Client: The target is deoxyuridine 5'-triphosphate nucleotidohydrolase from Buchnera aphidicola: MCKKSIINLKILDIHRYSIFPLFLHRIHGVVGLYLRTCLNKEILCISPNCSKLLSTGISLRGFDIVPSDIQYLLLPRSGLGYTKNIVFGNFIEHIKTLYEGELKLSIWNRGKLNFYLNPGEIIAHLVFISYLNIKVNFIF

The starting binder is an antibody Fv: VH: EVQLVESGGGLIQPGGSLRLSCAASGLTSGNVGWSWVRQAPGKGLEWVSVLYELGDAFYAGSVKGRFTISRDNSKNTLYLQMNSLRAEDTAVYYCARISTSTLSIVWGQGTTVTVSS VL: DIQMTQSPSSLSASVGDRVTITCRASQSILSFLNWYQQKPGKAPKLLIYAASSLQSGVPSRFSGSGSGTDFTLTISSLQPEDFATYYCQQNNTQQIPTFGPGTKVDIK

Computed backbone of the complex, before any changes:
Amino acid sequence: MCKKSIINLKILDIHRYSIFPLFLHRIHGVVGLYLRTCLNKEILCISPNCSKLLSTGISLRGFDIVPSDIQYLLLPRSGLGYTKNIVFGNFIEHIKTLYEGELKLSIWNRGKLNFYLNPGEIIAHLVFISYLNIKVNFIF
Amino acid sequence: EVQLVESGGGLIQPGGSLRLSCAASGLTSGNVGWSWVRQAPGKGLEWVSVLYELGDAFYAGSVKGRFTISRDNSKNTLYLQMNSLRAEDTAVYYCARISTSTLSIVWGQGTTVTVSS
Amino acid sequence: DIQMTQSPSSLSASVGDRVTITCRASQSILSFLNWYQQKPGKAPKLLIYAASSLQSGVPSRFSGSGSGTDFTLTISSLQPEDFATYYCQQNNTQQIPTFGPGTKVDIK
């Protein structure tokens, strides 16, 4: 039986997402959610060698049970690491019913130039995946 | 401030094609979404198409398969390619752009498309 | 596409009247509902976003309420400049935005 797993996302910043779209995307059958940050109206500047913990206005935890075989990947927007020297401090987490609160993006500017974010800019995406059920045998 | 100027409207026969342009000027950073909205004579507003900042495009069911939204970043211009035009496509076509600095929509003055035999 | 309906399609009212306009979505749009005002020959003006949040520069006599599928715009004391057509608009980011058919508010 082909059933879809359901993940409930709570929108904490209704003002942001009443104007800025909250996109789902599908890449090779994998469902992802683009993550926005810098939820104030002002441009954010992250100086060289500084770290910031950025709000997304989204919470992963709902009231419903999340299937234990689902995992999420936090992936940066293409080019951030290479062209802007941005490192993410949180990128792979196992989705469980224990996760609570707002999803935050931990980023570090390891470059020599200021990094600027426009209000509501997409800088990451959250991808949902399932495990393969694999048995490993060792042979000699 | 962002200013939008539409062009490319005109009179066309049913089944014809037309390409609308919307040139943006002024402070254009922070674009989240860029859209075509139309208003037929004496009628309400209809969202025709939207192109979001990562390239995802959406279309009203009435134009899907016939219209294509696109942009040229080097010219800061939004396009609407309209094919297989029908009488019901007759409207004023507005360009609309979501501004991150004001959390509002900036509108152009519109360009008129008339589809008749 | 999410279908939006509005009621009434038109109404006549006097200055000082309390005016209520309703909007219904064909499926839940949570609180992603905007209200616009449009006067003849002019672009629409955003009044309310997120169902109930007042846009900067909009008079406090305007208010919005509702969530899910049913929404209401209220003008507590109608002013001469409020005679216009009012549109609701869903902004559920899974689909193209759609407008309601509009409600014309005329002087009685």
């Amino acid at each position: 039986m082909c059933k879809k797993s359901i993940i409930n996302l709570k929108i904490l910043d209704i003002h942001r997402y009443s104007i800025f779209p909250l996109f789902l995307h599908r890449i090779h059958g994998v469902v992802g959610l683009y993550l926005r940050t810098c939820l104030n109206k002002e441009i954010l500047c992250i100086s060289p060698n500084c770290s910031k913990l950025l709000s997304t206005g989204i919470s992963l935890r709902g009231f419903d049970i999340v299937p234990s075989d689902i995992q999420y990947l936090l992936l940066p927007r293409s080019g951030l690491g290479y062209t802007k020297n941005i490192v993410f401090g949180n990128f792979i987490e196992h989705i469980k019913t224990l996760y609570e609160g707002e999803l935050k993006l931990s980023i570090w500017n390891r470059g020599k130039l200021n990094f600027y974010l426009n209000p509501g800019e997409i800088i990451a995406h959250l991808v949902f995946i399932s495990y393969l059920n694999i048995k490993v045998n060792f042979i000699f | 401030e962002v200013q939008l100027v539409e062009s490319g409207g005109g009179l066309i026969q049913p089944g014809g094609s037309l390409r609308l342009s919307c040139a943006a000027s002024g402070l254009t950073s922070g674009n989240v979404g860029w859209s075509w909205v139309r208003q037929a004579p004496g009628k309400g507003l209809e969202w025709v198409s939207v192109l979001y900042e990562l390239g995802d495009a959406f279309y009203a069911g009435s134009v899907k398969g016939r219209f294509t939204i696109s942009r040229d970043n080097s010219k800061n211009t939004l396009y609407l390619q309209m094919n297989s035009l029908r009488a019901e496509d007759t409207a004023v076509y507005y360009c609309a752009r979501i501004s991150t600095s004001t959390l509002s929509i900036v509108w152009g003055q519109g360009t008129t498309v008339t589809v008749s035999s | 596409d999410i279908q939006m309906t509005q009621s009434p399609s038109s109404l006549s009212a006097s200055v000082g009247d309390r005016v209520t306009i309703t909007c219904r979505a064909s499926q839940s749009i949570l609180s992603f509902l905007n209200w616009y005002q449009q006067k003849p020959g002019k672009a629409p003006k955003l009044l309310i976003y997120a169902a109930s949040s007042l846009q900067s520069g909009v008079p406090s006599r305007f208010s919005g309420s509702g969530s899910g599928t049913d929404f209401t715009l209220t003008i507590s004391s109608l002013q001469p400049e409020d005679f216009a057509t009012y549109y609701c608009q869903q902004n559920n980011t899974q689909q193209i935005p759609t407008f309601g058919p509009g409600t014309k508010v005329d002087i009685k």

Where do they meet?

Consultant: Mainly along target residues H15 to L24, including a hydrophobic run around F20 and F23, with Y34, R36 and I122 nearby. Binder residues carry VH or VL labels, and numbering is sequential along each chain. Every structure and binding effect here is computed rather than measured.

Client: The start is our reference. What about VH E53W? The glutamate forms a salt bridge with target R36 and touches I122.

Consultant: Predicted affinity decreases, and no reliable pose emerges. Trading a charge pair for a bulky ring is the likely cost.

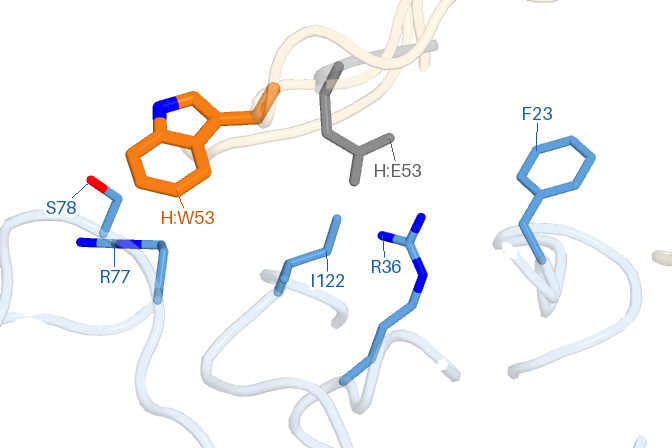
VH E53W near target F23, R36 and I122, with the old side chain gray, the new one orange and target residues blue. The close-ups each come from a single predicted structure, whose polar contacts are dashed; the discussion ignores those that don't recur across predictions.

Client: And VL A50L/N91T? The alanine grazes target I14 and S18, while the asparagine hydrogen-bonds to the S18 backbone.

Consultant: The pair is expected to hurt. The binder's placement is uncertain, so crowding and a lost hydrogen bond are only possibilities.

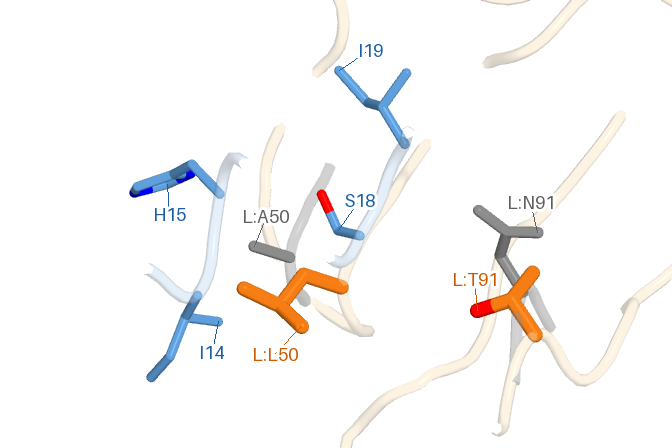
VL A50L/N91T beside target I14, H15, S18 and I19.

Client: VL N34 only brushes target S18. What does N34P do?

Consultant: The modelled interaction gets weaker, with no dependable geometry. Proline lacks a backbone NH and may distort the antibody locally.

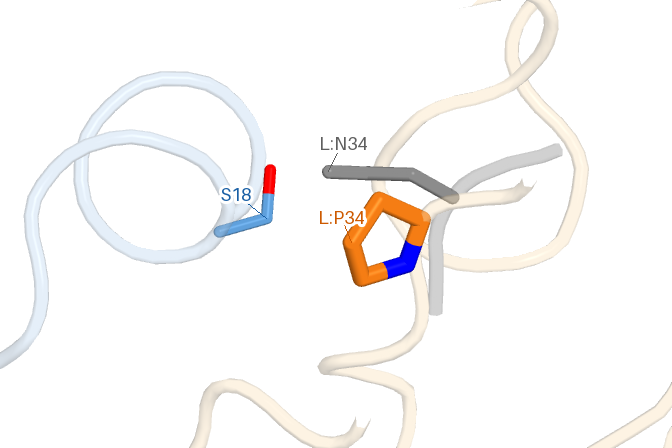
VL N34P beside target S18.

Client: How about VH S101E, where serine just reaches target K41?

Consultant: Predicted affinity holds steady. Glutamate also stays at the fringe of that lysine, apparently forming no useful charge pair.

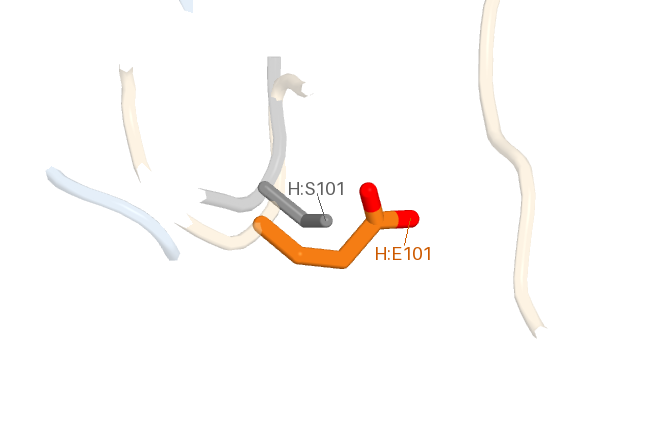
VH S101E, with no target residue near enough to show.

Client: Take VH G30D/Y52D with VL N34Y. The glycine grazes target N118, the tyrosine rests on P21 and F23, and the asparagine brushes S18.

Consultant: The modelled interaction is about as strong, so the start remains the reference. VH D30 stays marginal, and VH D52 keeps only target F23, which VH E53 and L54 now also reach. VL Y34 hydrogen-bonds to the target's S18 backbone. Gains and losses may cancel.

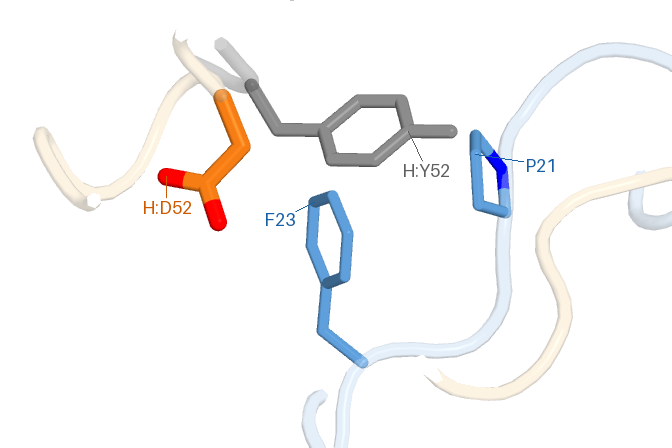
VH Y52D beside target P21 and F23.

Client: What of VL Y49F/A50L? The tyrosine lies against target H15, and the alanine skims I14 and S18.

Consultant: Predicted affinity decreases, without a trustworthy pose. Both variants containing VL A50L lose ground, but neither isolates it.

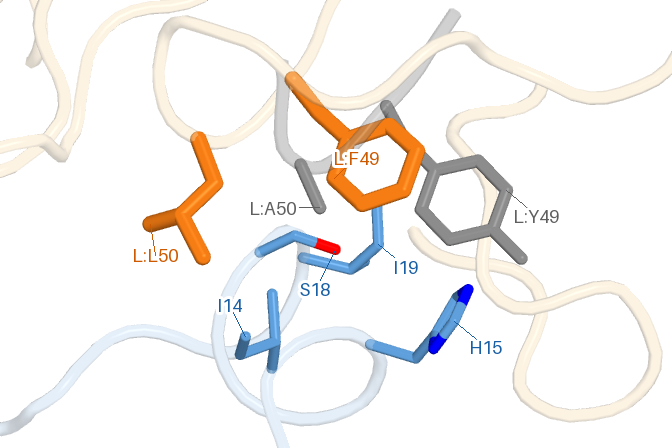
VL Y49F/A50L near target I14, H15, S18 and I19.

Client: VH D56 hardly reaches target F23 and Y34. What happens with D56W?

Consultant: The modelled interaction gets stronger, and this variant becomes the reference. Tryptophan lies against target F23, H25 and Y34. Its broad ring probably covers an aromatic patch that the short, charged aspartate leaves exposed.

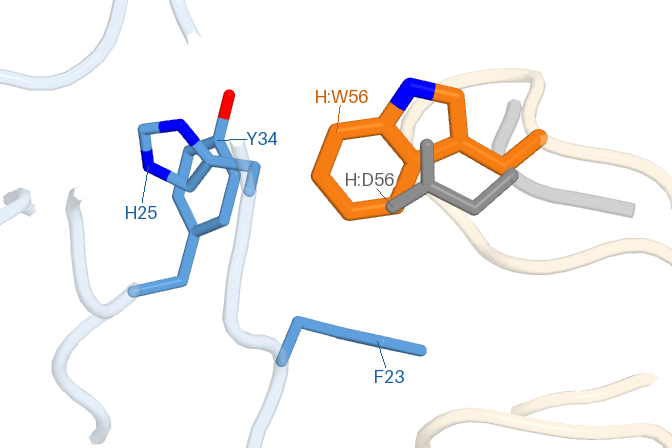
VH D56W with target F23, H25 and Y34.

Client: And VL A50T, at the alanine skimming target I14 and S18?

Consultant: Predicted affinity decreases sharply. No convincing pose is available to explain it, though branching so close to the backbone may fit poorly here.

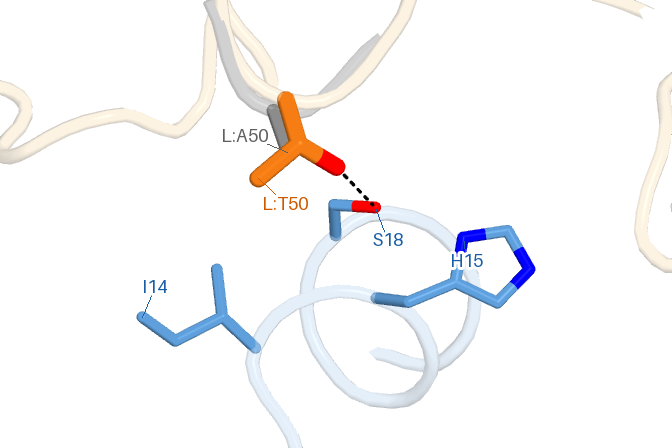
VL A50T near target I14, H15 and S18.

Client: What about VH G30N/L54M? The glycine grazes target N118, and the leucine contacts Y34 and I122.

Consultant: It is expected to make little difference and is not kept. VH N30 has no stable contact, while methionine retains both of leucine's partners, suggesting an even hydrophobic exchange.

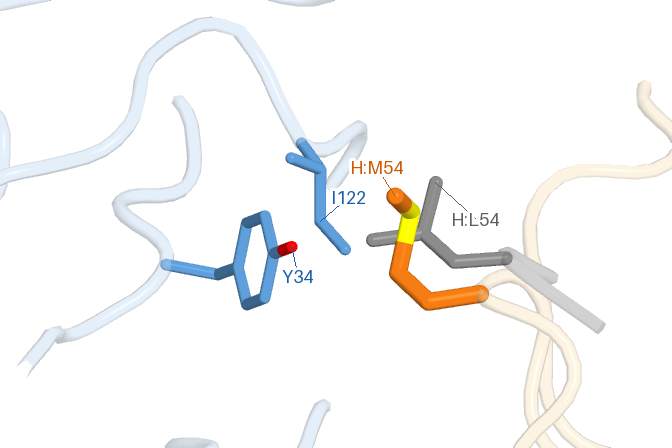
VH L54M beside target Y34 and I122.

Client: In this reference, VH I98 sits against target I19. How does I98Y fare?

Consultant: Predicted affinity is essentially unchanged. Tyrosine spans target I19, F20 and P21, but VH L103 shifts from target F20 to H15, and VL Q55 replaces VL S53 in bonding to that histidine. The interface seems to rearrange without net benefit.

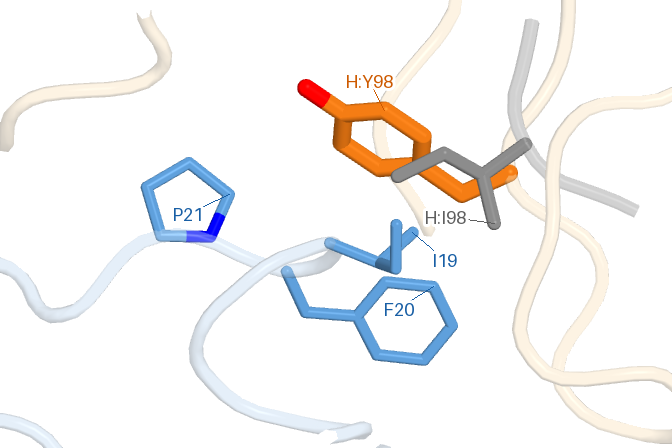
VH I98Y with target I19, F20 and P21.

Client: And VL T93I? The threonine touches target P21 and L22 and hydrogen-bonds to the L22 backbone.

Consultant: The modelled interaction stays level. Isoleucine keeps both neighbours but loses the hydrogen bond, perhaps compensating with extra nonpolar surface.

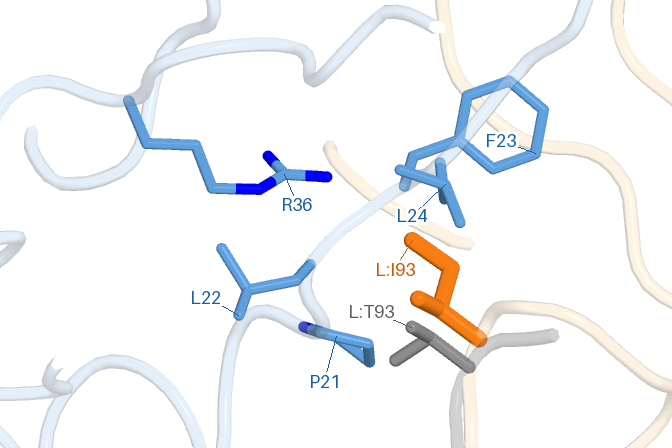
VL T93I near target P21, L22, F23 and L24.

Client: Consider VH L54V with VL F32M. The leucine meets target Y34 and I122, and the phenylalanine covers I11, I14, Y17 and S18.

Consultant: Together they are expected to hurt. Valine loses target I122 and methionine loses target I14. Thinner packing at either spot could be responsible.

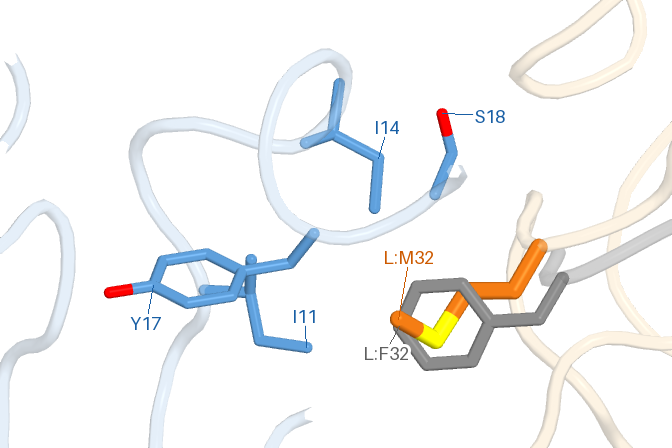
VL F32M beside target I11, I14, Y17 and S18.

Client: What does VL A50H do to the alanine's faint contact with target I14 and S18?

Consultant: Predicted affinity hardly moves, so the reference stands. Histidine settles against target I14, while VL F32 loses target Y17 and S18, and VH L103 trades target K41 for H15. Size alone therefore seems not to explain the threonine result.

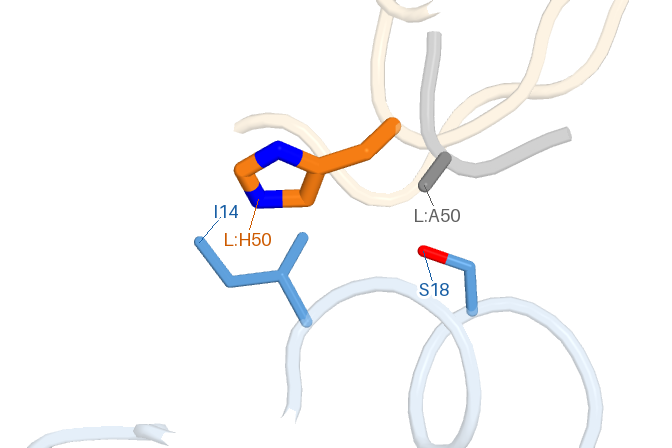
VL A50H beside target I14 and S18.

Client: How about VH E53D/L54I with VL T93I? The glutamate engages target R36 and I122, the leucine Y34 and I122, and the threonine P21 and L22.

Consultant: Predicted affinity increases, and all three join the reference. VH D53 keeps the salt bridge, VH I54 meets target F23 and Y34, and VL I93 touches target L22. Since VL T93I alone is neutral, a better fit of the VH loop on the aromatic patch is plausible, but the changes may depend on each other.

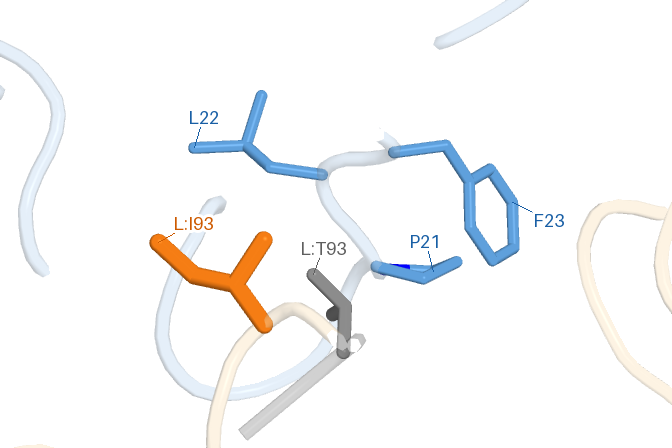
VL T93I with target P21, L22 and F23.

Client: And VH T100I with VL Q94N? The threonine rests on target F20 and P119. The glutamine bonds to the target's L22 backbone and touches F23 and L24.

Consultant: The modelled interaction gets stronger, making this the reference. Isoleucine keeps the same nonpolar partners, which it may suit better, and asparagine contacts target L24 and bonds to its backbone. Elsewhere, VL F32 gains target L22, VL I93 gains target L24, and VL N34 bonds to the target's S18 backbone. Neither change can be credited alone.

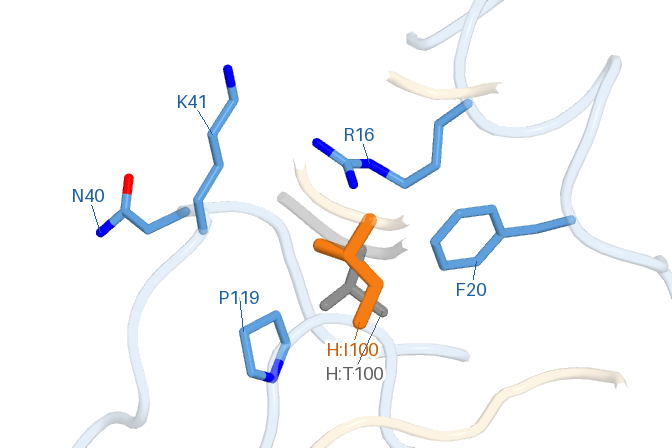
VH T100I near target F20, K41 and P119.

Client: What about VH D53E/I98A with VL N34H? The aspartate pairs with target R36, the isoleucine lies on I19 and F20, and the asparagine bonds to the S18 backbone.

Consultant: This is expected to hurt badly. The salt bridge and that hydrogen bond survive, but alanine scarcely reaches target I19. VH V32 loses target P21, VH L103 loses its bond to target H15, and VL F32 shifts partners. A hydrophobic gap at VH 98 is a reasonable suspect, though it is not isolated.

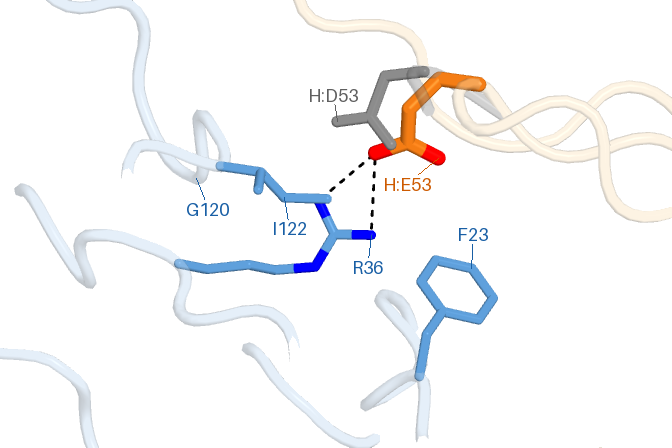
VH D53E near target F23, R36 and I122.

Client: And VL F32W/Y49Q? The phenylalanine now touches target I11 and L22, and the tyrosine I14, H15 and S18.

Consultant: Predicted affinity decreases. Tryptophan keeps only target I11. Glutamine hydrogen-bonds to target H15 and S18 and touches I19, but VH L103 and VL Q55 lose their bonds to target H15. The new polar contacts apparently fail to repay the losses.

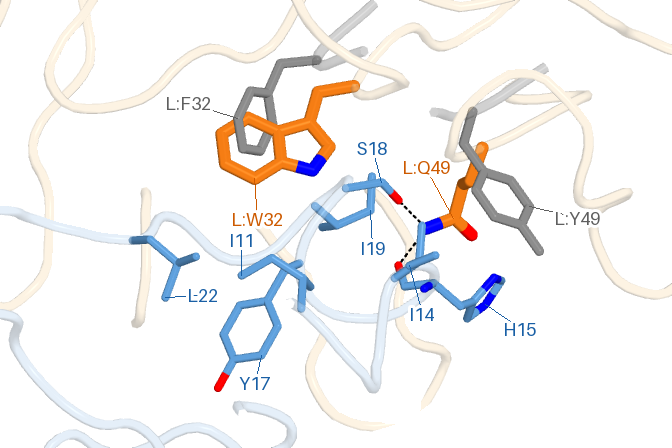
VL F32W/Y49Q among target I11, I14, H15, S18, I19 and L22.

Client: Which design comes out best overall?

Consultant: The one carrying VH E53D/L54I/D56W/T100I and VL T93I/Q94N: VH: EVQLVESGGGLIQPGGSLRLSCAASGLTSGNVGWSWVRQAPGKGLEWVSVLYDIGWAFYAGSVKGRFTISRDNSKNTLYLQMNSLRAEDTAVYYCARISISTLSIVWGQGTTVTVSS VL: DIQMTQSPSSLSASVGDRVTITCRASQSILSFLNWYQQKPGKAPKLLIYAASSLQSGVPSRFSGSGSGTDFTLTISSLQPEDFATYYCQQNNINQIPTFGPGTKVDIK

Its predicted affinity is far above the start's, with moderate confidence in the modelled interface.

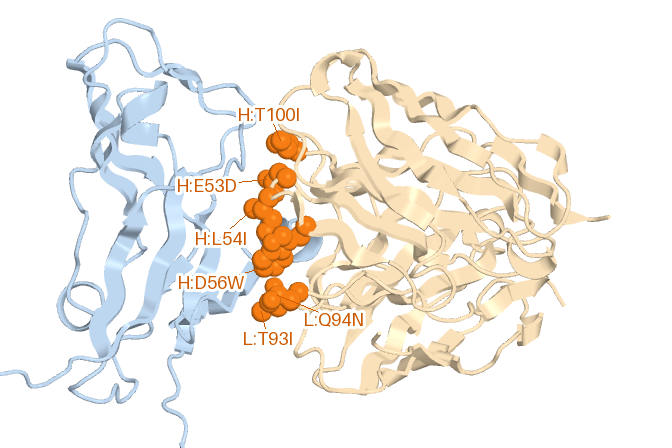
The final complex, with the target pale blue, the binder pale orange and changed side chains as orange spheres.

Client: So what does this target want from a binder?

Consultant: The predictions favor hydrophobic coverage of target I19 to L24. The clearest gain is tryptophan at VH 56, over target F23 and H25. Nonpolar or aromatic side chains at VH 32, 52, 54, 98, 100 and 103 and VL 93 extend that coverage, while an acidic residue at VH 53 pairs with target R36.

They also favor asparagines at VL 34, 91 and 94 for bonding to the target backbone, VL F32 and Y49 for aromatic packing, and hydrogen bonds to target H15 from VL Q55 and the VH L103 backbone.

They argue against tryptophan at VH 53, proline at VL 34 and threonine at VL 50. With less certainty, because these changes come in combinations, they discourage leucine at VL 50, shrinking VH 98, and replacing VL F32 or Y49.